The target is a bacterial DNA polymerase, or possibly one domain of it. Its binding site is made mostly of helices and loops, where aromatic and aliphatic side chains mix with charged ones.

Target sequence: MNQPIVWVHGDCLSPKNPALQEYANAPAVWVWDDALITEWQLSLKRLTFIYECLLELPVVIRRGDVAQEILAFSQEHNANLVVTAASPSPRFNDICKQIEHSVAVEVLEVEPFFEYDGYIDLKRFSRYWKVAEKYVFE

Starting design, an 88-residue helical minibinder: SRRRRRERLEEILERADDFFDAMLELAESGGGTDEEYEEAERQFLDIMDAIEDSRDAELYDAFLRAALRRAVELGDYPMVDFISRYML

The two are predicted to dock like this:
């Protein structure tokens, strides 16, 4: 059976990324989108923070168009599935659609288990964090 | 130190709550002035800067995800577009 690959993106940089945890033996990839970094003039501080997070993850680092680099990585590993953590970003949805033209995508939810009934109290971040921090210690 | 880390976290949480209040106010007004959006964006950037200084990936992930989900819930598409730039 072909092994999946894992895509790690900027909305889930923690080692507790569910794709990394559930598919710990799968090759994992991060893609620096050079065009986006230039277009949005992303700061060196933010890029350094992200890189420091990546150093603690079992990821291979690529550079380029995200969907194209993920597809290339999947071909290199003969993968027929890309696994990734969910993101509420419209950009995430667009990238997934591009990948899905060629390779199936499995999206794994991130968050405290009480979200299984479809409700998260997001009126104040501190309320959310009080629940979420339990998963950081566990 | 442990005390300093807790104090920094509490400050971040207070700023984040103020930012979530600002997003609600923008949505309830049917969209804010340019100055109101600029202030909300500045609040967001200050919070992200503080989180990056704390080097806390869990807090980073939690705040980005929650802020973006809340902006989507509120239908504040200028804020959705702004915040989503942090998904690299």
């Amino acid at each position: 059976m072909n092994q999946p690959i894992v895509w790690v993106h900027g909305d889930c940089l923690s080692p507790k990324n569910p794709a990394l945890q559930e598919y710990a033996n799968a090759p994992a990839v991060w893609v620096w989108d050079d065009a986006l970094i230039t277009e949005w003039q992303l700061s060196l501080k933010r890029l350094t923070f992200i890189y420091e997070c990546l150093l603690e993850l079992p990821v291979v680092i690529r550079r380029g168009d995200v969907a194209q680099e993920i597809l290339a990585f999947s071909q290199e590993h003969n993968a027929n599935l890309v696994v990734t953590a969910a993101s509420p970003s419209p950009r995430f949805n667009d990238i997934c659609k591009q990948i899905e033209h060629s390779v199936a995508v499995e999206v794994l939810e991130v968050e405290p288990f009480f979200e299984y009934d479809g409700y998260i109290d997001l009126k104040r971040f501190s309320r959310y964090w009080k629940v979420a921090e339990k998963y950081v210690f566990e | 130190s442990r005390r300093r880390r807790r104090e920094r976290l509490e400050e971040i949480l207070e700023r984040a709550d103020d930012f979530f209040d600002a997003m609600l106010e923008l949505a309830e007004s049917g969209g804010g002035t340019d100055e109101e959006y600029e202030e909300a964006e500045r609040q967001f950037l200050d919070i992200m800067d503080a989180i990056e200084d704390s080097r806390d990936a869990e807090l980073y992930d939690a705040f980005l995800r929650a802020a973006l989900r809340r902006a989507v819930e509120l239908g504040d598409y200028p804020m959705v577009d702004f915040i989503s730039r942090y998904m690299l």

All structures and changes in binding here come from computation, not measurement. Each candidate makes replacements in the template, the best design so far, and takes its place only if predicted to bind better. Residues belong to the binder unless marked as the target's.

## Candidate 1

The D17->A, L59->N variant is compared with the template, and its predicted binding is far worse. In helix 1, D17 forms a salt bridge with target R124 and hydrogen bonds to target S126 and the backbone of target F125 and S126. Alanine only rests against that serine. In helix 3, the polar N59 gives up leucine's packing on target F125 and W129. The binder shifts, and either loss could be responsible.

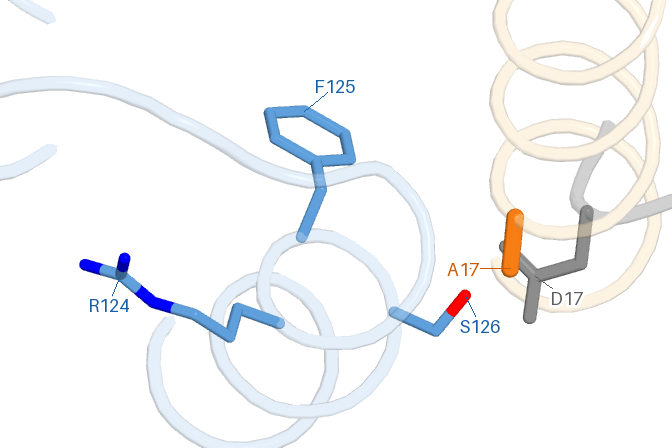
D17->A beside target R124, F125 and S126, with the old side chain gray, the new one orange and target residues blue. In every panel, a dashed line is a polar contact in that particular model; some don't hold up in repeat predictions, and the text doesn't count them.

## Candidate 2

Think of R55->E with Y86->K as a large downgrade to predicted binding. Loop residue R55 pairs with target E52, whereas glutamate carries the same charge as that partner and finds no steady contact. In helix 4, Y86 lies against target R46 and hydrogen bonds to it through its own backbone; lysine only grazes it. Both replacements plausibly suffer from like charges.

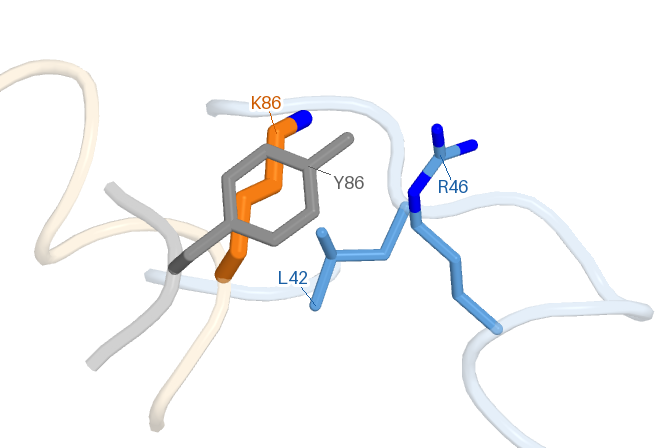
Y86->K with target L42 and R46.

## Candidate 3

For E58->D with R69->Q, the computed effect on binding is about flat. Both sit in helix 3. The shorter D58 still hydrogen bonds to target S14 and touches target V136. Q69 loses arginine's salt bridge to target E109 and its contact with target P88, but keeps target L122 and adds target F113. That salt bridge appears dispensable.

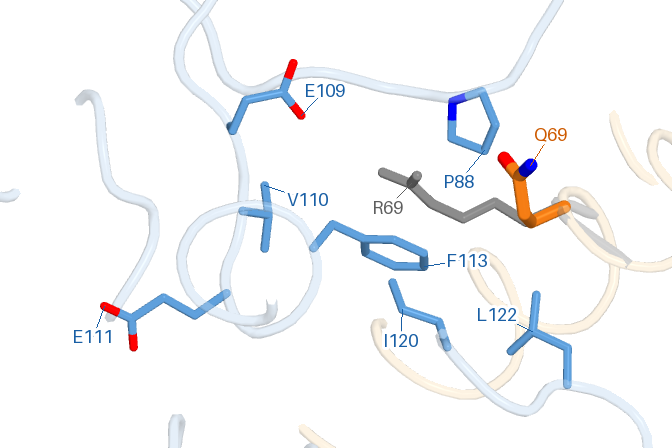
R69->Q among target P88, E109, F113 and L122.

## Candidate 4

If R65->K and E73->Q are made in helix 3, predicted binding is comparable. Lysine, also long and positive, reproduces arginine's hydrogen bond to the backbone of target D11 and its packing on target P88 and V110. Q73 settles against target L122, which glutamate only brushes, while R69 loses that contact. These small exchanges may cancel out.

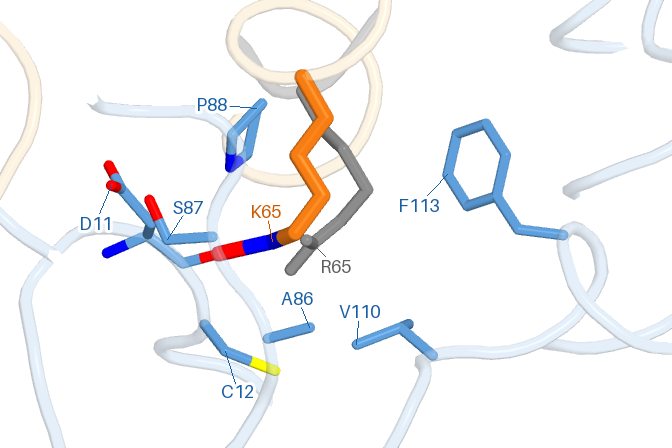
R65->K near target D11, P88 and V110.

## Candidate 5

Predicted affinity for the D17->H, L88->M variant goes down. Histidine leans on target F125 but makes none of aspartate's polar bonds. At the C-terminus, L88 nestles among target W30, W32, I37 and L42, with a backbone hydrogen bond to target G10. Methionine keeps much of this hydrophobic setting, trading target L42 for L36, but loses the bond. Position 17 looks the likelier cause, though it is not tested alone.

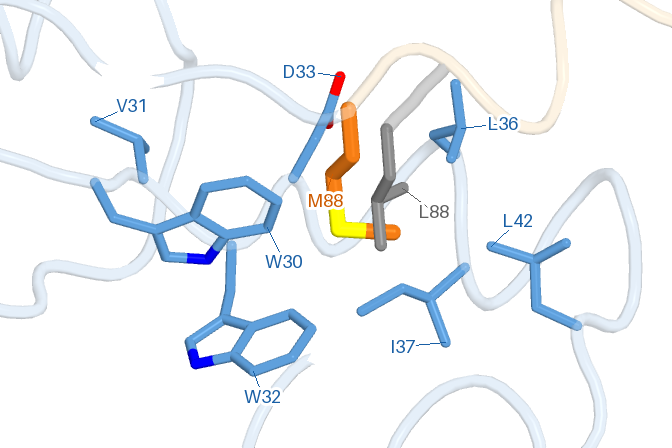
L88->M among target W30, W32, L36, I37 and L42.

## Candidate 6

When F20->W and Y86->L enter the template, modelled binding declines. In helix 1, F20 lies along target L122 through F125. Tryptophan covers most of that stretch and hydrogen bonds to the backbone of target L122 instead of packing on it. L86, like lysine earlier, loses tyrosine's hold on target R46. Since leucine is uncharged, the missing ring may matter more at 86 than charge does.

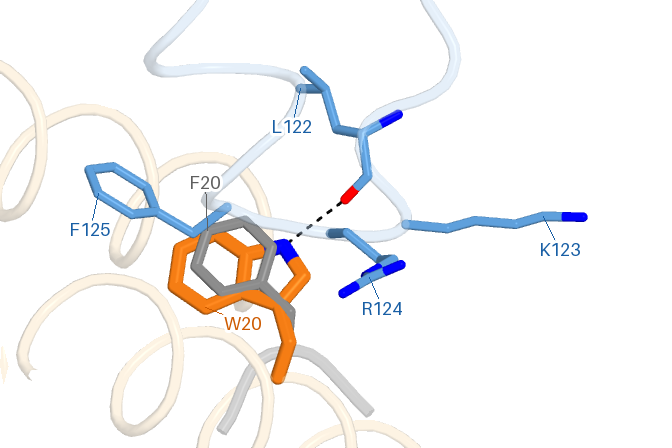
F20->W along target L122, K123, R124 and F125.

## Candidate 7

Set against the template, the E73->Y, R85->Q variant is predicted to bind worse. Y73 finds no steady partner at a position that is already marginal. In helix 4, Q85 still touches target W40 but lacks the hydrogen bond from the R85 backbone to target R46. L88 also loses its bond to target G10, so a disturbed C-terminus may contribute.

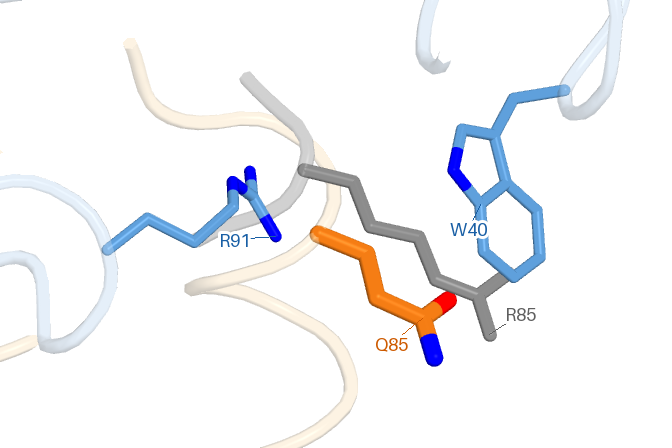
R85->Q with target W40 and R91.

## Candidate 8

Think of E52->Q with M87->Y as a predicted downgrade to binding. In helix 2, Q52 stays on target F49 but leaves target R46, whose positive charge should suit glutamate better. In the C-terminal loop, M87 fits among target H9, D11, S89, R91 and F92. Tyrosine retains only a backbone hydrogen bond to target R91, suggesting that a rigid ring cannot follow the flexible methionine into this space.

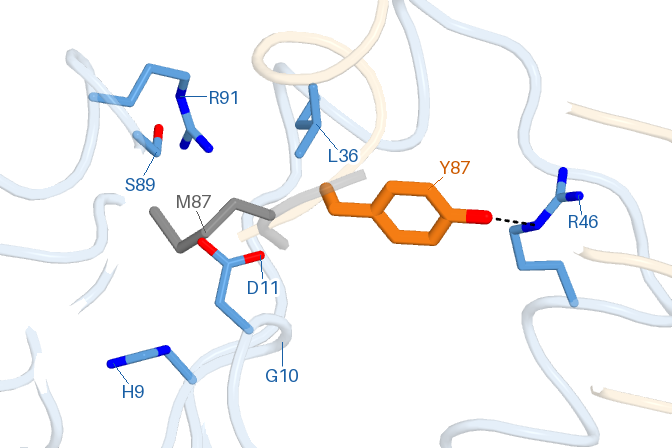
M87->Y near target H9, D11, S89 and R91.

## Candidate 9

D17->S with E73->F computes as negative for binding. Serine can form hydrogen bonds, yet here it merely grazes target S126, and the binder shifts. F73, like tyrosine before it, has no steady contact. Alanine, histidine and serine all fail to reproduce the D17 network, which suggests that aspartate's reach and carboxylate suit this spot.

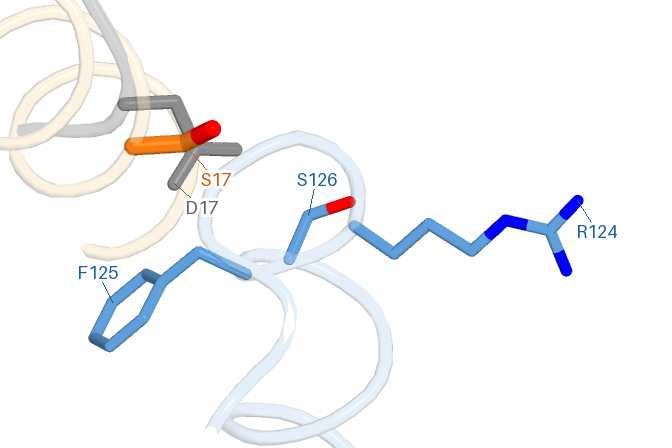
D17->S beside target R124, F125 and S126.

## Candidate 10

If Y60->R and L88->T are made, binding is expected to be far poorer. In helix 3, Y60 packs on target L13 and F49, but arginine holds neither. The small, polar T88 loses every steady contact that leucine makes. The binder moves, and backbone hydrogen bonds from Y86 and M87 disappear. Two hydrophobic anchors probably go at once.

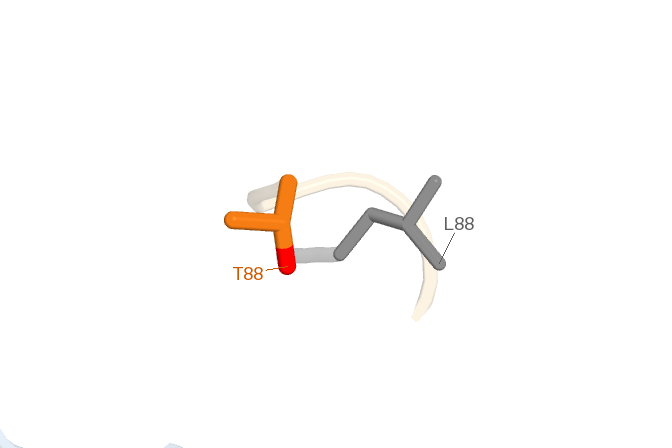
L88->T, with the old binder laid onto the new pose and no target residue close enough to draw.

## Candidate 11

Predicted affinity for the A66->L, L88->E variant drops sharply. In helix 3, L66 touches target F125 and Y128 just as alanine does, although F20 and R69 lose contact with target L122, perhaps through crowding. E88 abandons the hydrophobic pocket for target H9 and a salt bridge with target R91. That ion pair seems a poor substitute for burying leucine.

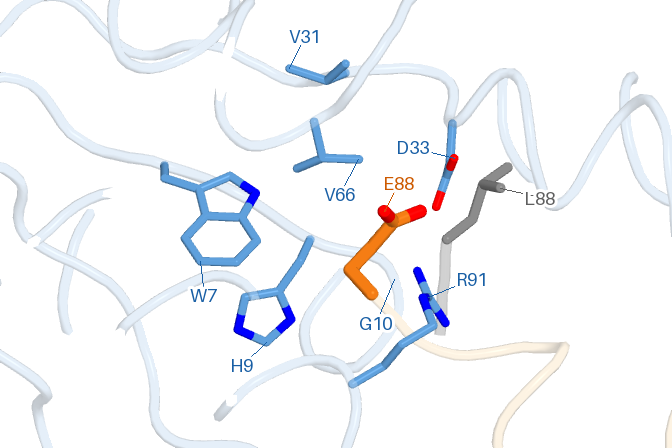
L88->E, with the old binder laid onto the new pose, near target H9, G10 and R91.

## Candidate 12

When D49->E and D61->E are introduced, predicted binding declines steeply. In helix 2, E49 preserves the salt bridge to target K45. In helix 3, D61 hydrogen bonds to the backbone of target L13 and S14. Glutamate still bonds to that serine but loses both backbone bonds. One extra methylene may be too much for such close geometry, even with the charge unchanged.

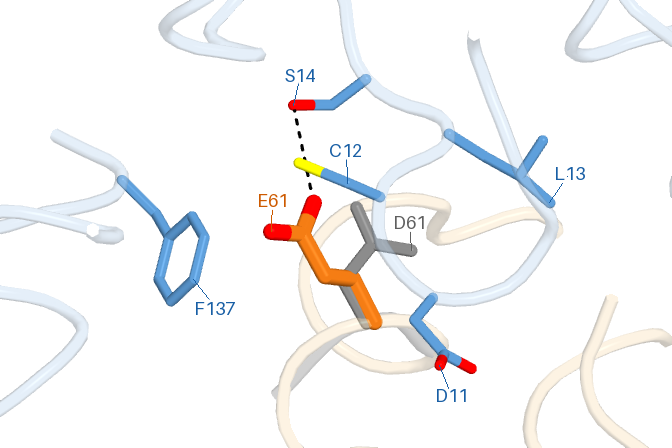
D61->E beside target C12, L13 and S14.

## Candidate 13

The R65->N, L68->S variant is compared with the template, and its predicted binding is better. Both helix 3 side chains shrink. N65 keeps the hydrogen bond to the backbone of target D11 but no longer packs on target P88 and V110. S68 keeps target P88 and releases target S89. Nearby, A57 gains contact with target S14 as E58 loses its hydrogen bond there. Less bulk may let the helix settle, though the contacts do not clearly explain the gain. This becomes the template.

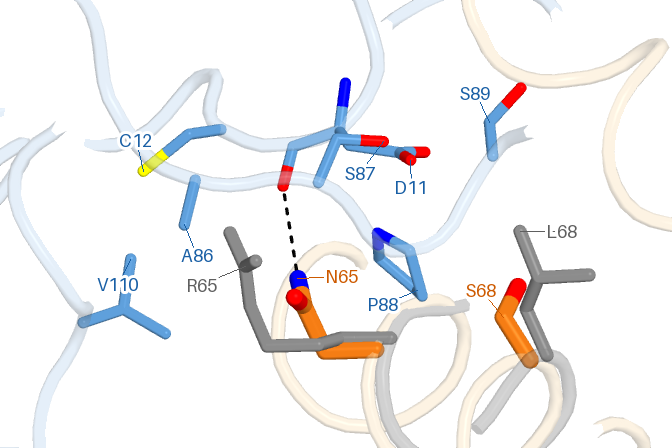
R65->N and L68->S near target D11, P88, S89 and V110.

## Candidate 14

Think of E58->A with N65->D as a step down in predicted binding. A58 keeps target V136 but no longer reaches target S14. D65 hydrogen bonds to target Y128 instead of the backbone of target D11. Arginine, lysine and asparagine can all donate a hydrogen bond, whereas aspartate cannot and may be repelled by target D11.

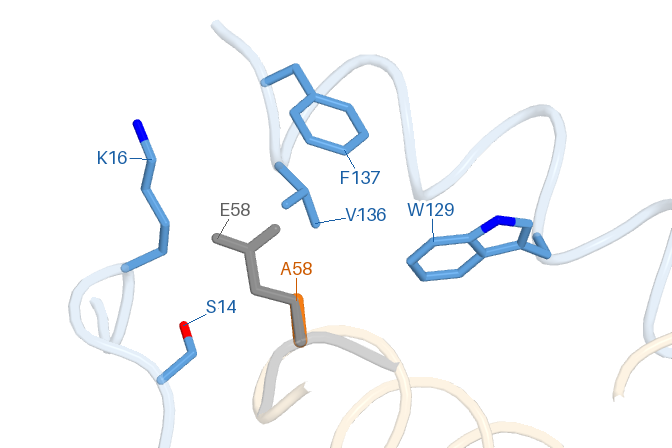
E58->A near target S14 and V136.

## Candidate 15

For R85->V with M87->D, the computed effect on binding is negative. V85 packs on target W40 and L42 but lacks the backbone bond to target R46. D87 keeps its backbone bond to target R91, yet loses packing on target H9, R91 and F92 and puts a negative charge beside target D11. Repulsion and poorer filling are both plausible costs.

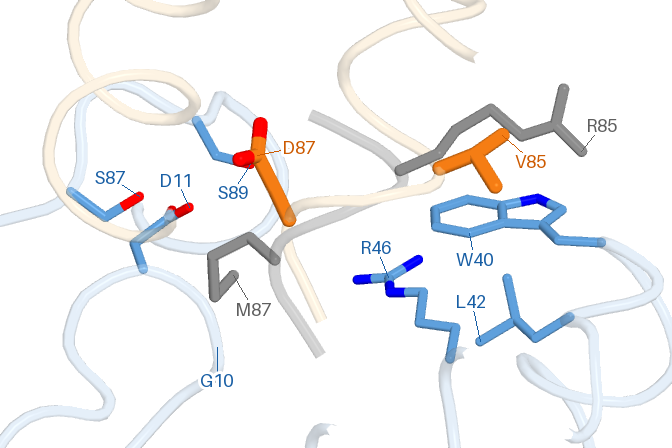
M87->D and R85->V near target D11, W40, L42, R46 and S89.

## Candidate 16

If L24->G and E58->A are made, binding is expected to be better. Position 24 in helix 1 has no steady target contact as leucine or glycine. A58 again keeps only target V136, and D17 loses its salt bridge to target R124, so the contacts do not account for the improvement. The recurrence of E58->A hints that N65->D was the liability in candidate 14, although L24->G could be compensating here. Both replacements join the template.

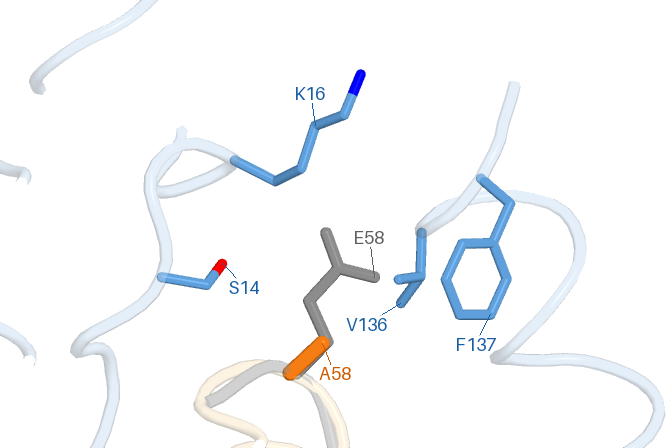
E58->A with target S14, K16, V136 and F137.

## Candidate 17

Predicted affinity for the L9->F, L64->S variant goes down. In helix 1, F9 packs on target W129, which leucine only skims. In helix 3, L64 grazes target G10 and D11, and serine grazes only the latter. These contacts leave the decline unexplained; the replacements may disturb the binder's own packing.

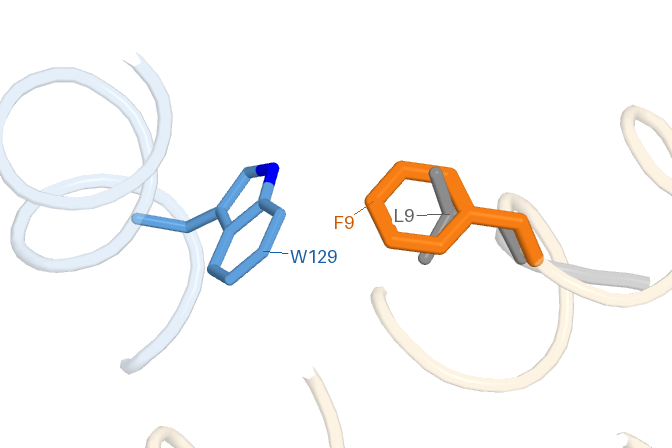
L9->F beside target W129.

## What the predictions favor

The best design is candidate 16, which carries L24->G, E58->A, R65->N and L68->S. It is predicted to bind far better than the starting design, and its modelled interface is confident.

Final sequence: SRRRRRERLEEILERADDFFDAMGELAESGGGTDEEYEEAERQFLDIMDAIEDSRDAALYDAFLNAASRRAVELGDYPMVDFISRYML

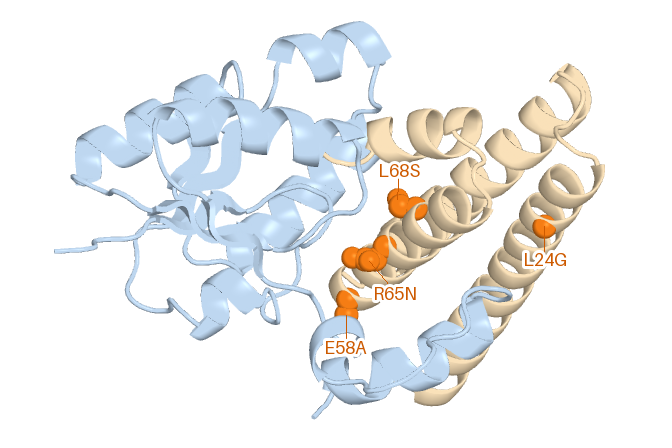
The whole final complex, with the target pale blue, the binder pale orange and side chains that differ from the start as orange spheres.

Because replacements come in pairs, preferences at single positions are inferences. The predictions favor hydrophobic cover for target F125 and W129, supplied by L13, A16, F20, L59, A62, F63 and A66, along with an aromatic Y60 against target L13 and F49. At the C-terminus, they favor Y86 on target R46, a flexible M87 by target R91 and F92, and an aliphatic L88 by target W30 and L42.

Aspartate is favored at 17 and 61, where it hydrogen bonds to the target's backbone; the D17 salt bridge seems less important. The final design also keeps acidic D21 opposite target R124, acidic D49, E52 and D53 opposite target K45 and R46, and basic R55 opposite target E52.

Smaller side chains suit 58, 65 and 68, although N65 has no steady contact in the final model. The predictions argue against acids at 65 and 87 near target D11, polar residues at 59, 60 and 88, a longer side chain at 61, and aromatic rings at 73 or 87.